Mutating a minibinder against a cyanobacterial CopG-like protein

The chemical problem at this site was how to cover a surface that mixes positive charge with nonpolar rings. On the target, a CopG-like ribbon-helix-helix domain-containing protein from Cyanophyceae, several arginines lay alongside prolines, a phenylalanine and polar side chains. Every structure and effect reported here came from computational prediction, not measurement.

Target sequence: MGKLSQFSGIKSSAPSPEDSTVKEKTNAASTETEEKLVTVNIKISRSQHQWLNETARTVRDNNDEPVPPSERVFPQHLIGVAVDLLQREDIDWSQVRNVAELREQLNL

Starting 65-residue binder: SPSEEEEIADAIEPLQDMLAEEKDLKEVRKEAKKLLKKAKKVGSEFLASIAANIINSAESLIAEQ

Predicted complex (target, then binder):
């Protein structure tokens, strides 16, 4: 079933030309939910910087076919995800007074 | 245009590799500055932010030498 069951879907409410309009679902969803970005300048260790570059490259290399630039992962995107993870941590921020205490709570 | 953005992104990727290896940092900075200008000209804030980060990283590494 190359074109997927488009043949079996004799009457689909929207047999729209999926193959001709390549679903831009990512763009539509991203546009409605994507936040505007701001620039932040930070310093990180050389080992963190190297790890980010190598890991972003690995992620890009996992694609069997080239992807559009906006879908490619670079070091800054990994940093953004790391912040998302930190925001999900169950931390009592009222009890954290410095970075050392934060690292201790995270077993870092 | 999409093809211009793709060319810029394709050129950015080897610069990231050179940063990770800390090779030819002055050349990386020079090329990333060219790509920053191109990214701004085509209106891609996505690519411009990547090129700017490469420039800043290269400058920091050069200053440590």
């Amino acid at each position: 079933m190359g074109k997927l069951s488009q043949f079996s879907g004799i009457k689909s409410s929207a047999p729209s030309p999926e193959d001709s309009t390549v679903k831009e679902k990512t763009n539509a969803a991203s546009t409605e939910t994507e936040e505007k970005l701001v620039t932040v300048n930070i310093k990180i260790s050389r080992s963190q910087h190297q790890w980010l570059n190598e890991t972003a490259r690995t992620v890009r290399d996992n694609n069997d076919e080239p992807v559009p630039p906006s879908e490619r992962v670079f070091p800054q995107h990994l940093i953004g995800v790391a912040v998302d993870l930190l925001q999900r941590e169950d931390i009592d921020w009222s009890q954290v007074r410095n970075v050392a205490e934060l690292r201790e709570q995270l077993n870092l | 245009s999409p093809s211009e953005e793709e060319e810029i992104a394709d050129a950015i990727e080897p610069l990231q590799d050179m940063l990770a290896e800390e090779k030819d940092l002055k050349e990386v900075r020079k090329e990333a500055k060219k790509l920053l200008k191109k990214a701004k000209k085509v209106g891609s804030e996505f690519l411009a932010s990547i090129a700017a980060n490469i420039i800043n990283s290269a400058e920091s590494l050069i200053a440590e030498q």

The binder met the target mainly through helices 1 and 3. Each step was made on the working design, the best so far, and compared with it. All mutations were in the binder.

Step 1, Ala20Arg + Phe46Tyr + Ile50Ala + Asn56Ser, was predicted to weaken binding greatly. Ala20 had rested against target Asn53, Phe46 against target Pro69, Ser70, Phe74 and His77, and Ile50 against Phe74, while Asn56 was peripheral. No reliable pose emerged, so lost nonpolar packing at position 50 was only one possible cause.

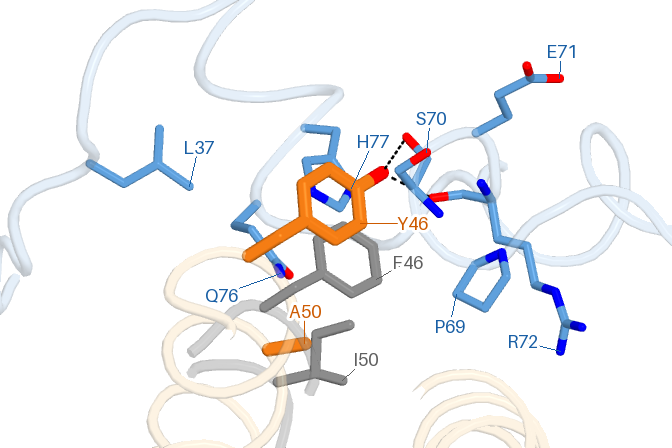
Phe46Tyr and Ile50Ala near target Pro69, Ser70 and His77, with old side chains gray, new ones orange and target residues blue. Only one of the repeated predictions is pictured each time, with dashes for its possible hydrogen bonds; the discussion ignores those that don't recur across predictions.

In step 2, Asp10Arg + Ile50Leu, predicted affinity fell sharply and the binder could not be placed with confidence. Asp10 had formed a salt bridge with target Arg72, so arginine probably replaced attraction with repulsion. Leucine's different branching may also have fitted target Phe74 poorly.

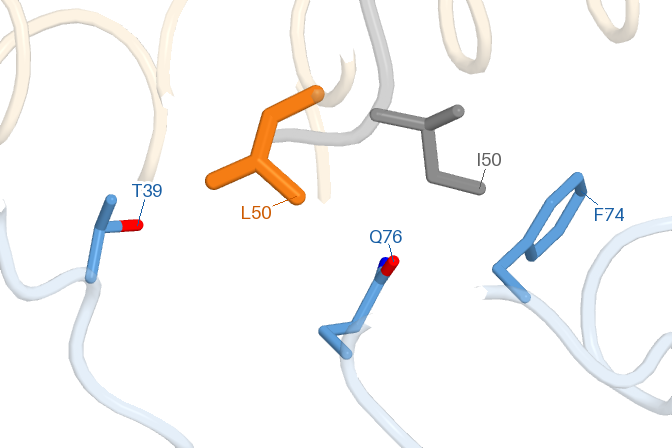
Ile50Leu beside target Thr39, Phe74 and Gln76.

Step 3, Glu5Ile + Leu19His + Glu22Ser + Ser49His, had a strongly negative predicted effect. Glu5 had only grazed the target, but Leu19 had packed on target His49, Glu22 had paired with target Arg46, and Ser49 had hydrogen-bonded to target Gln76. With the new pose uncertain, any of these disruptions could have mattered.

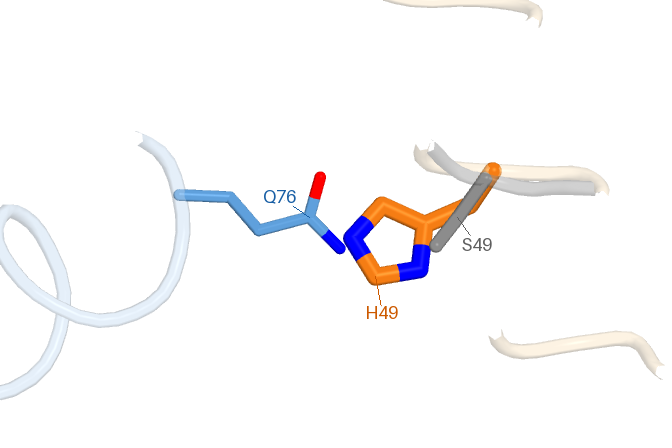
Ser49His near target Gln76, with the variant laid onto the earlier pose.

Step 4, Asp10Ser + Leu47Gly, was predicted to be highly deleterious and gave no dependable complex. Serine removed the charge facing target Arg72. Leu47 had hardly touched the target, but glycine, a poor helix former, may have destabilized helix 3.

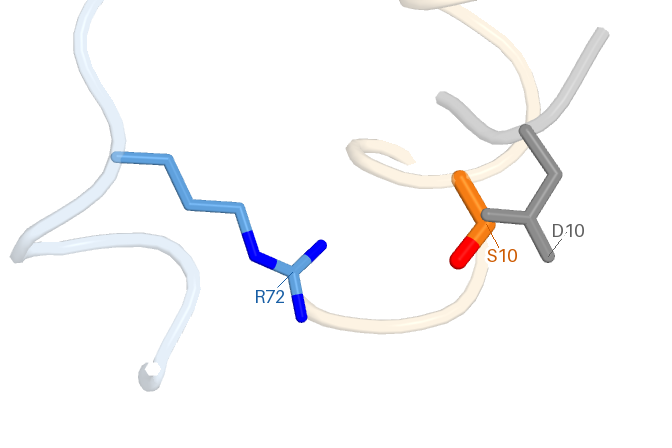
Asp10Ser beside target Arg72.

With Glu6Asp + Glu22Asp + Phe46Val + Leu61Tyr in step 5, predicted affinity was far lower and the docking unresolved. The shorter acids may have struggled to reach target Arg72 and Arg46, and valine offered less surface than phenylalanine to the patch around target Pro69. Leu61 had made only marginal contact.

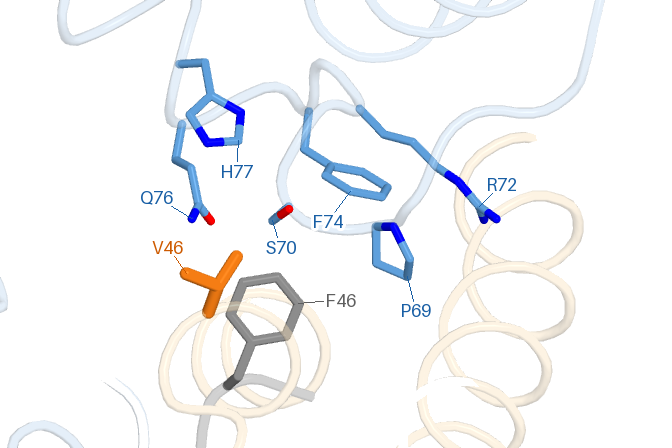
Phe46Val among target Pro69, Ser70, Phe74 and His77.

Step 6, Glu5Asp + Glu13Asn + Leu19Tyr + Glu64Leu, was predicted to weaken binding severely. Glu13 had bridged target Arg60 and Arg72, and Glu64 had paired with target Arg46. Neutralizing both was a plausible cause, although no trustworthy pose remained to show this, or how tyrosine met target His49.

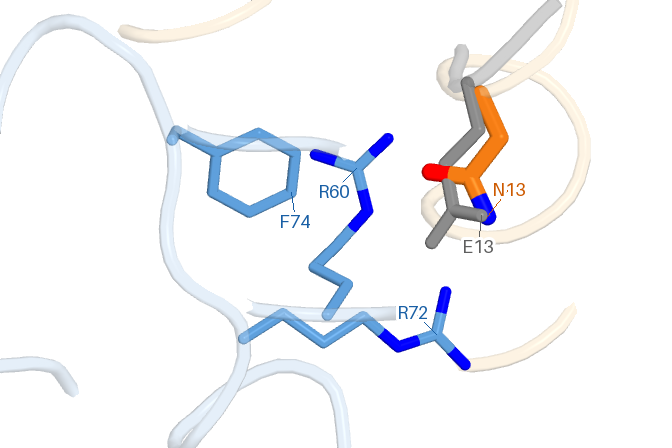
Glu13Asn near target Arg60, Arg72 and Phe74.

Predicted affinity dropped steeply in step 7, Asp17Tyr + Ser57Leu, leaving the binding mode undefined. Asp17 had formed a salt bridge with target Arg57, and binder Ser57 a hydrogen bond with target His49. The bulkier replacements could not reproduce those interactions and may have crowded the interface.

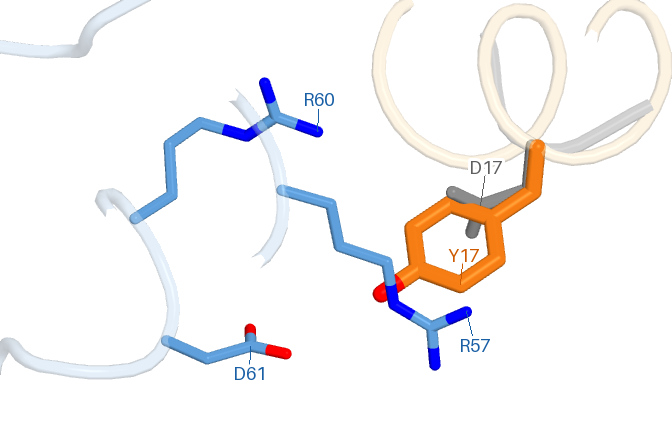
Asp17Tyr near target Arg57, Arg60 and Asp61, with the variant laid onto the earlier pose.

For step 8, Asp17Phe + Glu22Lys, the predicted effect was strongly negative, again without a credible pose. The acids paired with target Arg57 and Arg46 were both gone, and lysine presumably repelled the latter. The starting binder remained the working design.

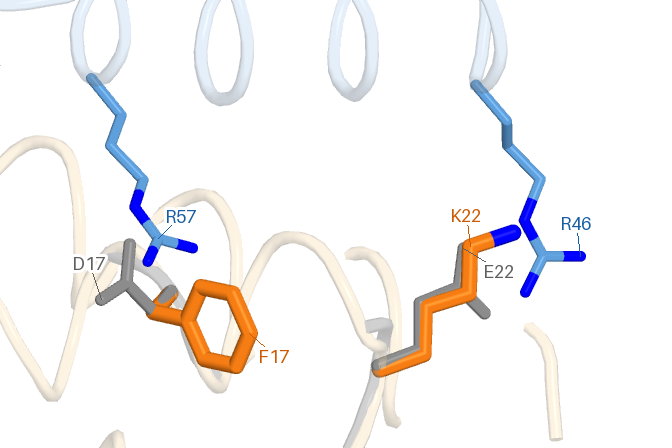
Asp17Phe and Glu22Lys near target Arg57 and Arg46, with the variant laid onto the earlier pose.

Step 9, Pro14Lys + Phe46Met, was predicted to strengthen binding greatly and became the working design. Pro14 had made no steady contact, and Lys14 only brushed target Arg57. Met46 touched the patch around target Pro69 more lightly than phenylalanine had, while binder Leu61 gained packing on target Arg46. These contacts hardly explained so large a gain. Removing a proline may have steadied helix 1, or flexible methionine may have eased the fit, but neither mutation was tried alone.

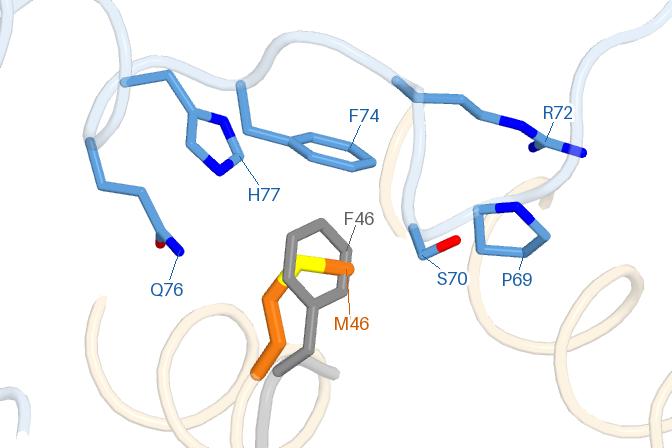
Phe46Met among target Pro69, Ser70, Phe74 and His77.

In step 10, Glu6Gln + Asp10Asn + Asp17Ser + Glu64Met, predicted affinity was much lower. Gln6 packed on target Pro69 as Glu6 had. Salt bridges to target Arg72 and Arg57 became hydrogen bonds from Asn10 and Ser17, and Met64 merely packed on target Arg46, which lost contact with binder Leu61. Shedding so much negative charge at once probably suited this basic surface poorly.

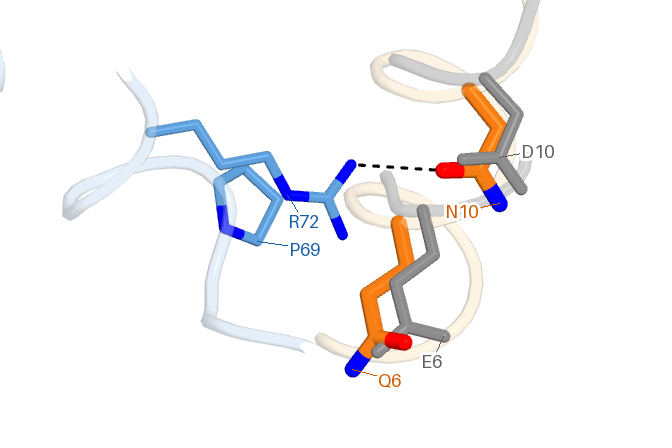
Glu6Gln and Asp10Asn near target Pro69 and Arg72.

Step 11, Glu5Arg + Glu6Met + Ser57Asn + Leu61Met, was predicted to be very deleterious, and no convincing complex formed. It made the binder more positive near target Arg72 and altered the residues lying against target His49 and Arg46. Either charge or fit could have been responsible.

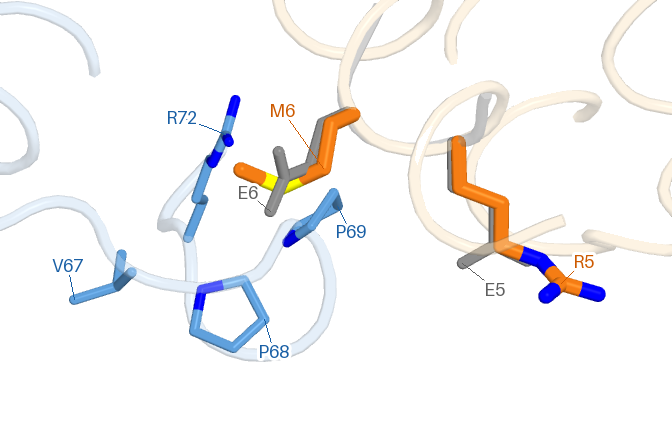
Glu6Met and Glu5Arg near target Pro68, Pro69 and Arg72, with the variant laid onto the earlier pose.

Step 12, Glu6Asp + Ile12Leu, lowered predicted affinity. Asp6 kept the packing on target Pro69 and added a salt bridge to target Arg72, while Leu12 lay on target Phe74 as isoleucine had. Other contacts appeared, including a hydrogen bond from binder Ser49 to target Gln76, though binder Ile50 lost its packing on Gln76. The contacts did not clearly explain the decline.

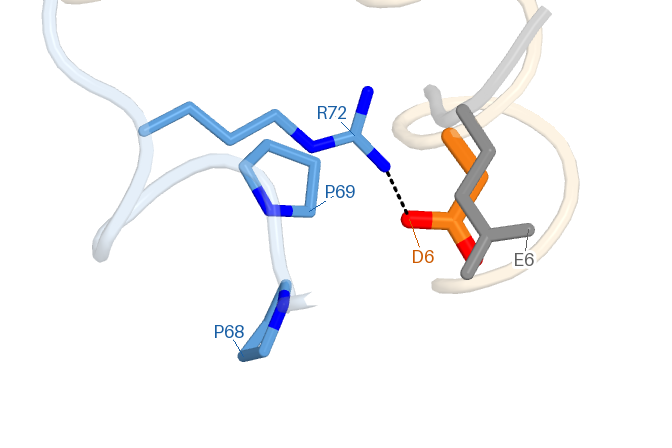
Glu6Asp beside target Pro68, Pro69 and Arg72.

The predicted effect of step 13, Ala20Asp + Glu64Asp, was strongly negative. Where alanine had made slight contact, Asp20 paired with target Arg57 but also came close to the like charge of target Glu54. Asp64 lost the salt bridge to target Arg46, apparently for lack of reach. These costs seemed to outweigh new contacts from helix 3 to target Ser70 and Gln76.

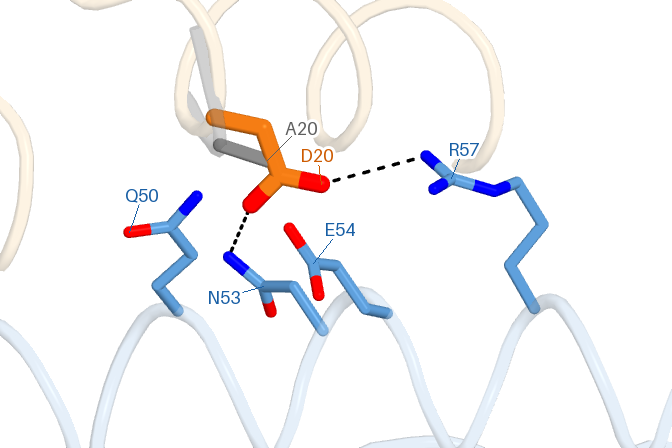
Ala20Asp near target Asn53, Glu54 and Arg57, with the old binder laid onto the new pose.

Predicted affinity rose in step 14, Asp10Asn + Lys38Arg + Ala52Gln + Ile54Thr, and this variant became the working design. Asn10 traded the salt bridge with target Arg72 for a hydrogen bond, and the other mutated positions had no steady contact before or after. Binder Met46 gained packing on target Ser70 and binder Ser49 bonded to target Gln76, while binder Ile12 left target Phe74. The benefit may have been indirect and could not be assigned to one mutation.

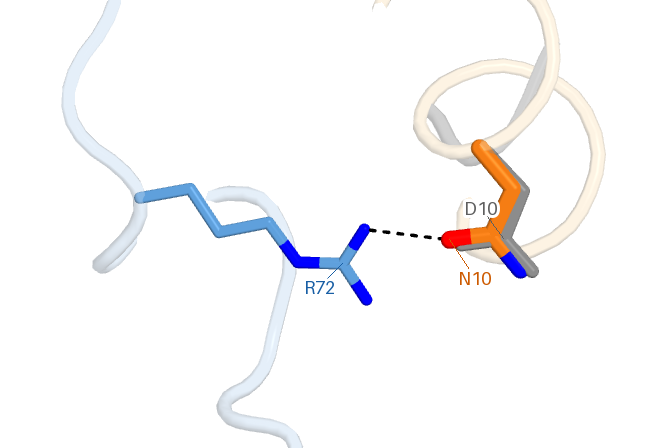
Asp10Asn beside target Arg72, with the old binder laid onto the new pose.

Step 15, Glu5Met + Gln16Met + Glu22Tyr + Leu61Asp, was predicted to weaken binding markedly, with no reliable placement. Gln16 had packed on target Pro75, while Glu22 and Leu61 had both engaged target Arg46. Aspartate at position 61 may have been a poor substitute for that combination of charge and packing.

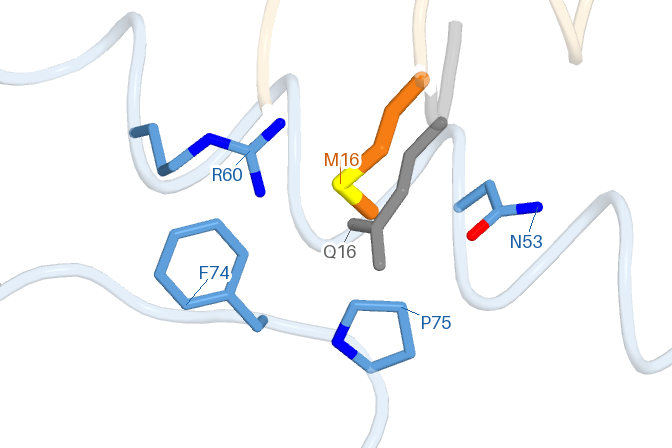
Gln16Met near target Asn53, Arg60, Phe74 and Pro75.

After step 16, Asn10Glu + Asp17Gln + Ser57Gln + Leu61Gln, predicted affinity was far lower and the pose uncertain. An acid again faced target Arg72, but the charge paired with target Arg57 was gone, and glutamines replaced the small serine at target His49 and the leucine on target Arg46. Those losses probably dominated.

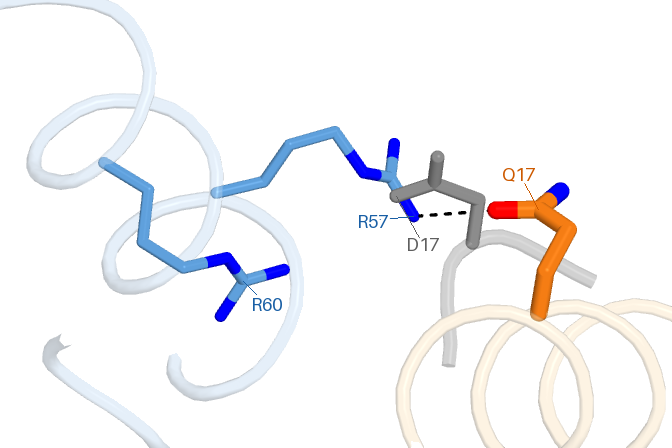
Asp17Gln near target Arg57 and Arg60.

The best design overall came from step 14 and carried Asp10Asn + Pro14Lys + Lys38Arg + Phe46Met + Ala52Gln + Ile54Thr. Its interface was confidently modelled, and its predicted affinity was far higher than the starting binder's.

Final sequence: SPSEEEEIANAIEKLQDMLAEEKDLKEVRKEAKKLLKRAKKVGSEMLASIAQNTINSAESLIAEQ

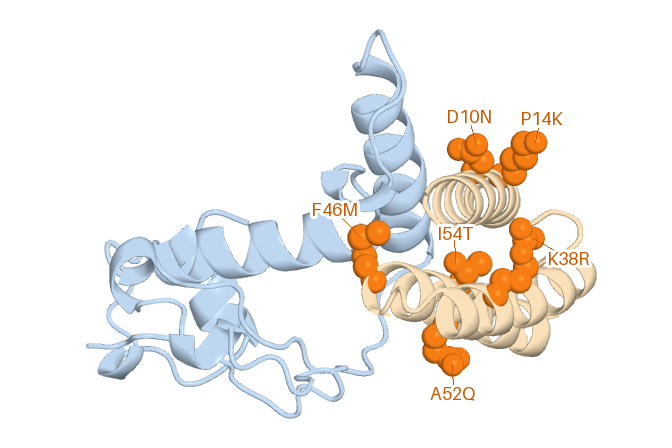
The final complex, with the target pale blue, the binder pale orange and side chains that differ from the start as orange spheres.

The predictions favored binder acids facing the target's arginines: Glu6 at Arg72, Glu13 among Arg57, Arg60 and Arg72, Asp17 at Arg57, and Glu22 and Glu64 at Arg46. Position 10 tolerated a neutral hydrogen-bonding amide. They also favored packing from binder Ala9 and Met46 on target Pro69, Gln16 on Pro75, Leu19 on His49, Ile50 on Phe74 and Leu61 on Arg46. Compact polar binder residues completed the interface, with Ser49 and Asn53 bonding to target Gln76 and Ser57 to target His49, and the favored designs had no proline at position 14.

The predictions argued against positive charge facing the arginines, removing several acids together, shortening Glu64, placing an acid near target Glu54 and enlarging binder Ser57. Because mutations always came in groups, each of these preferences remained an inference.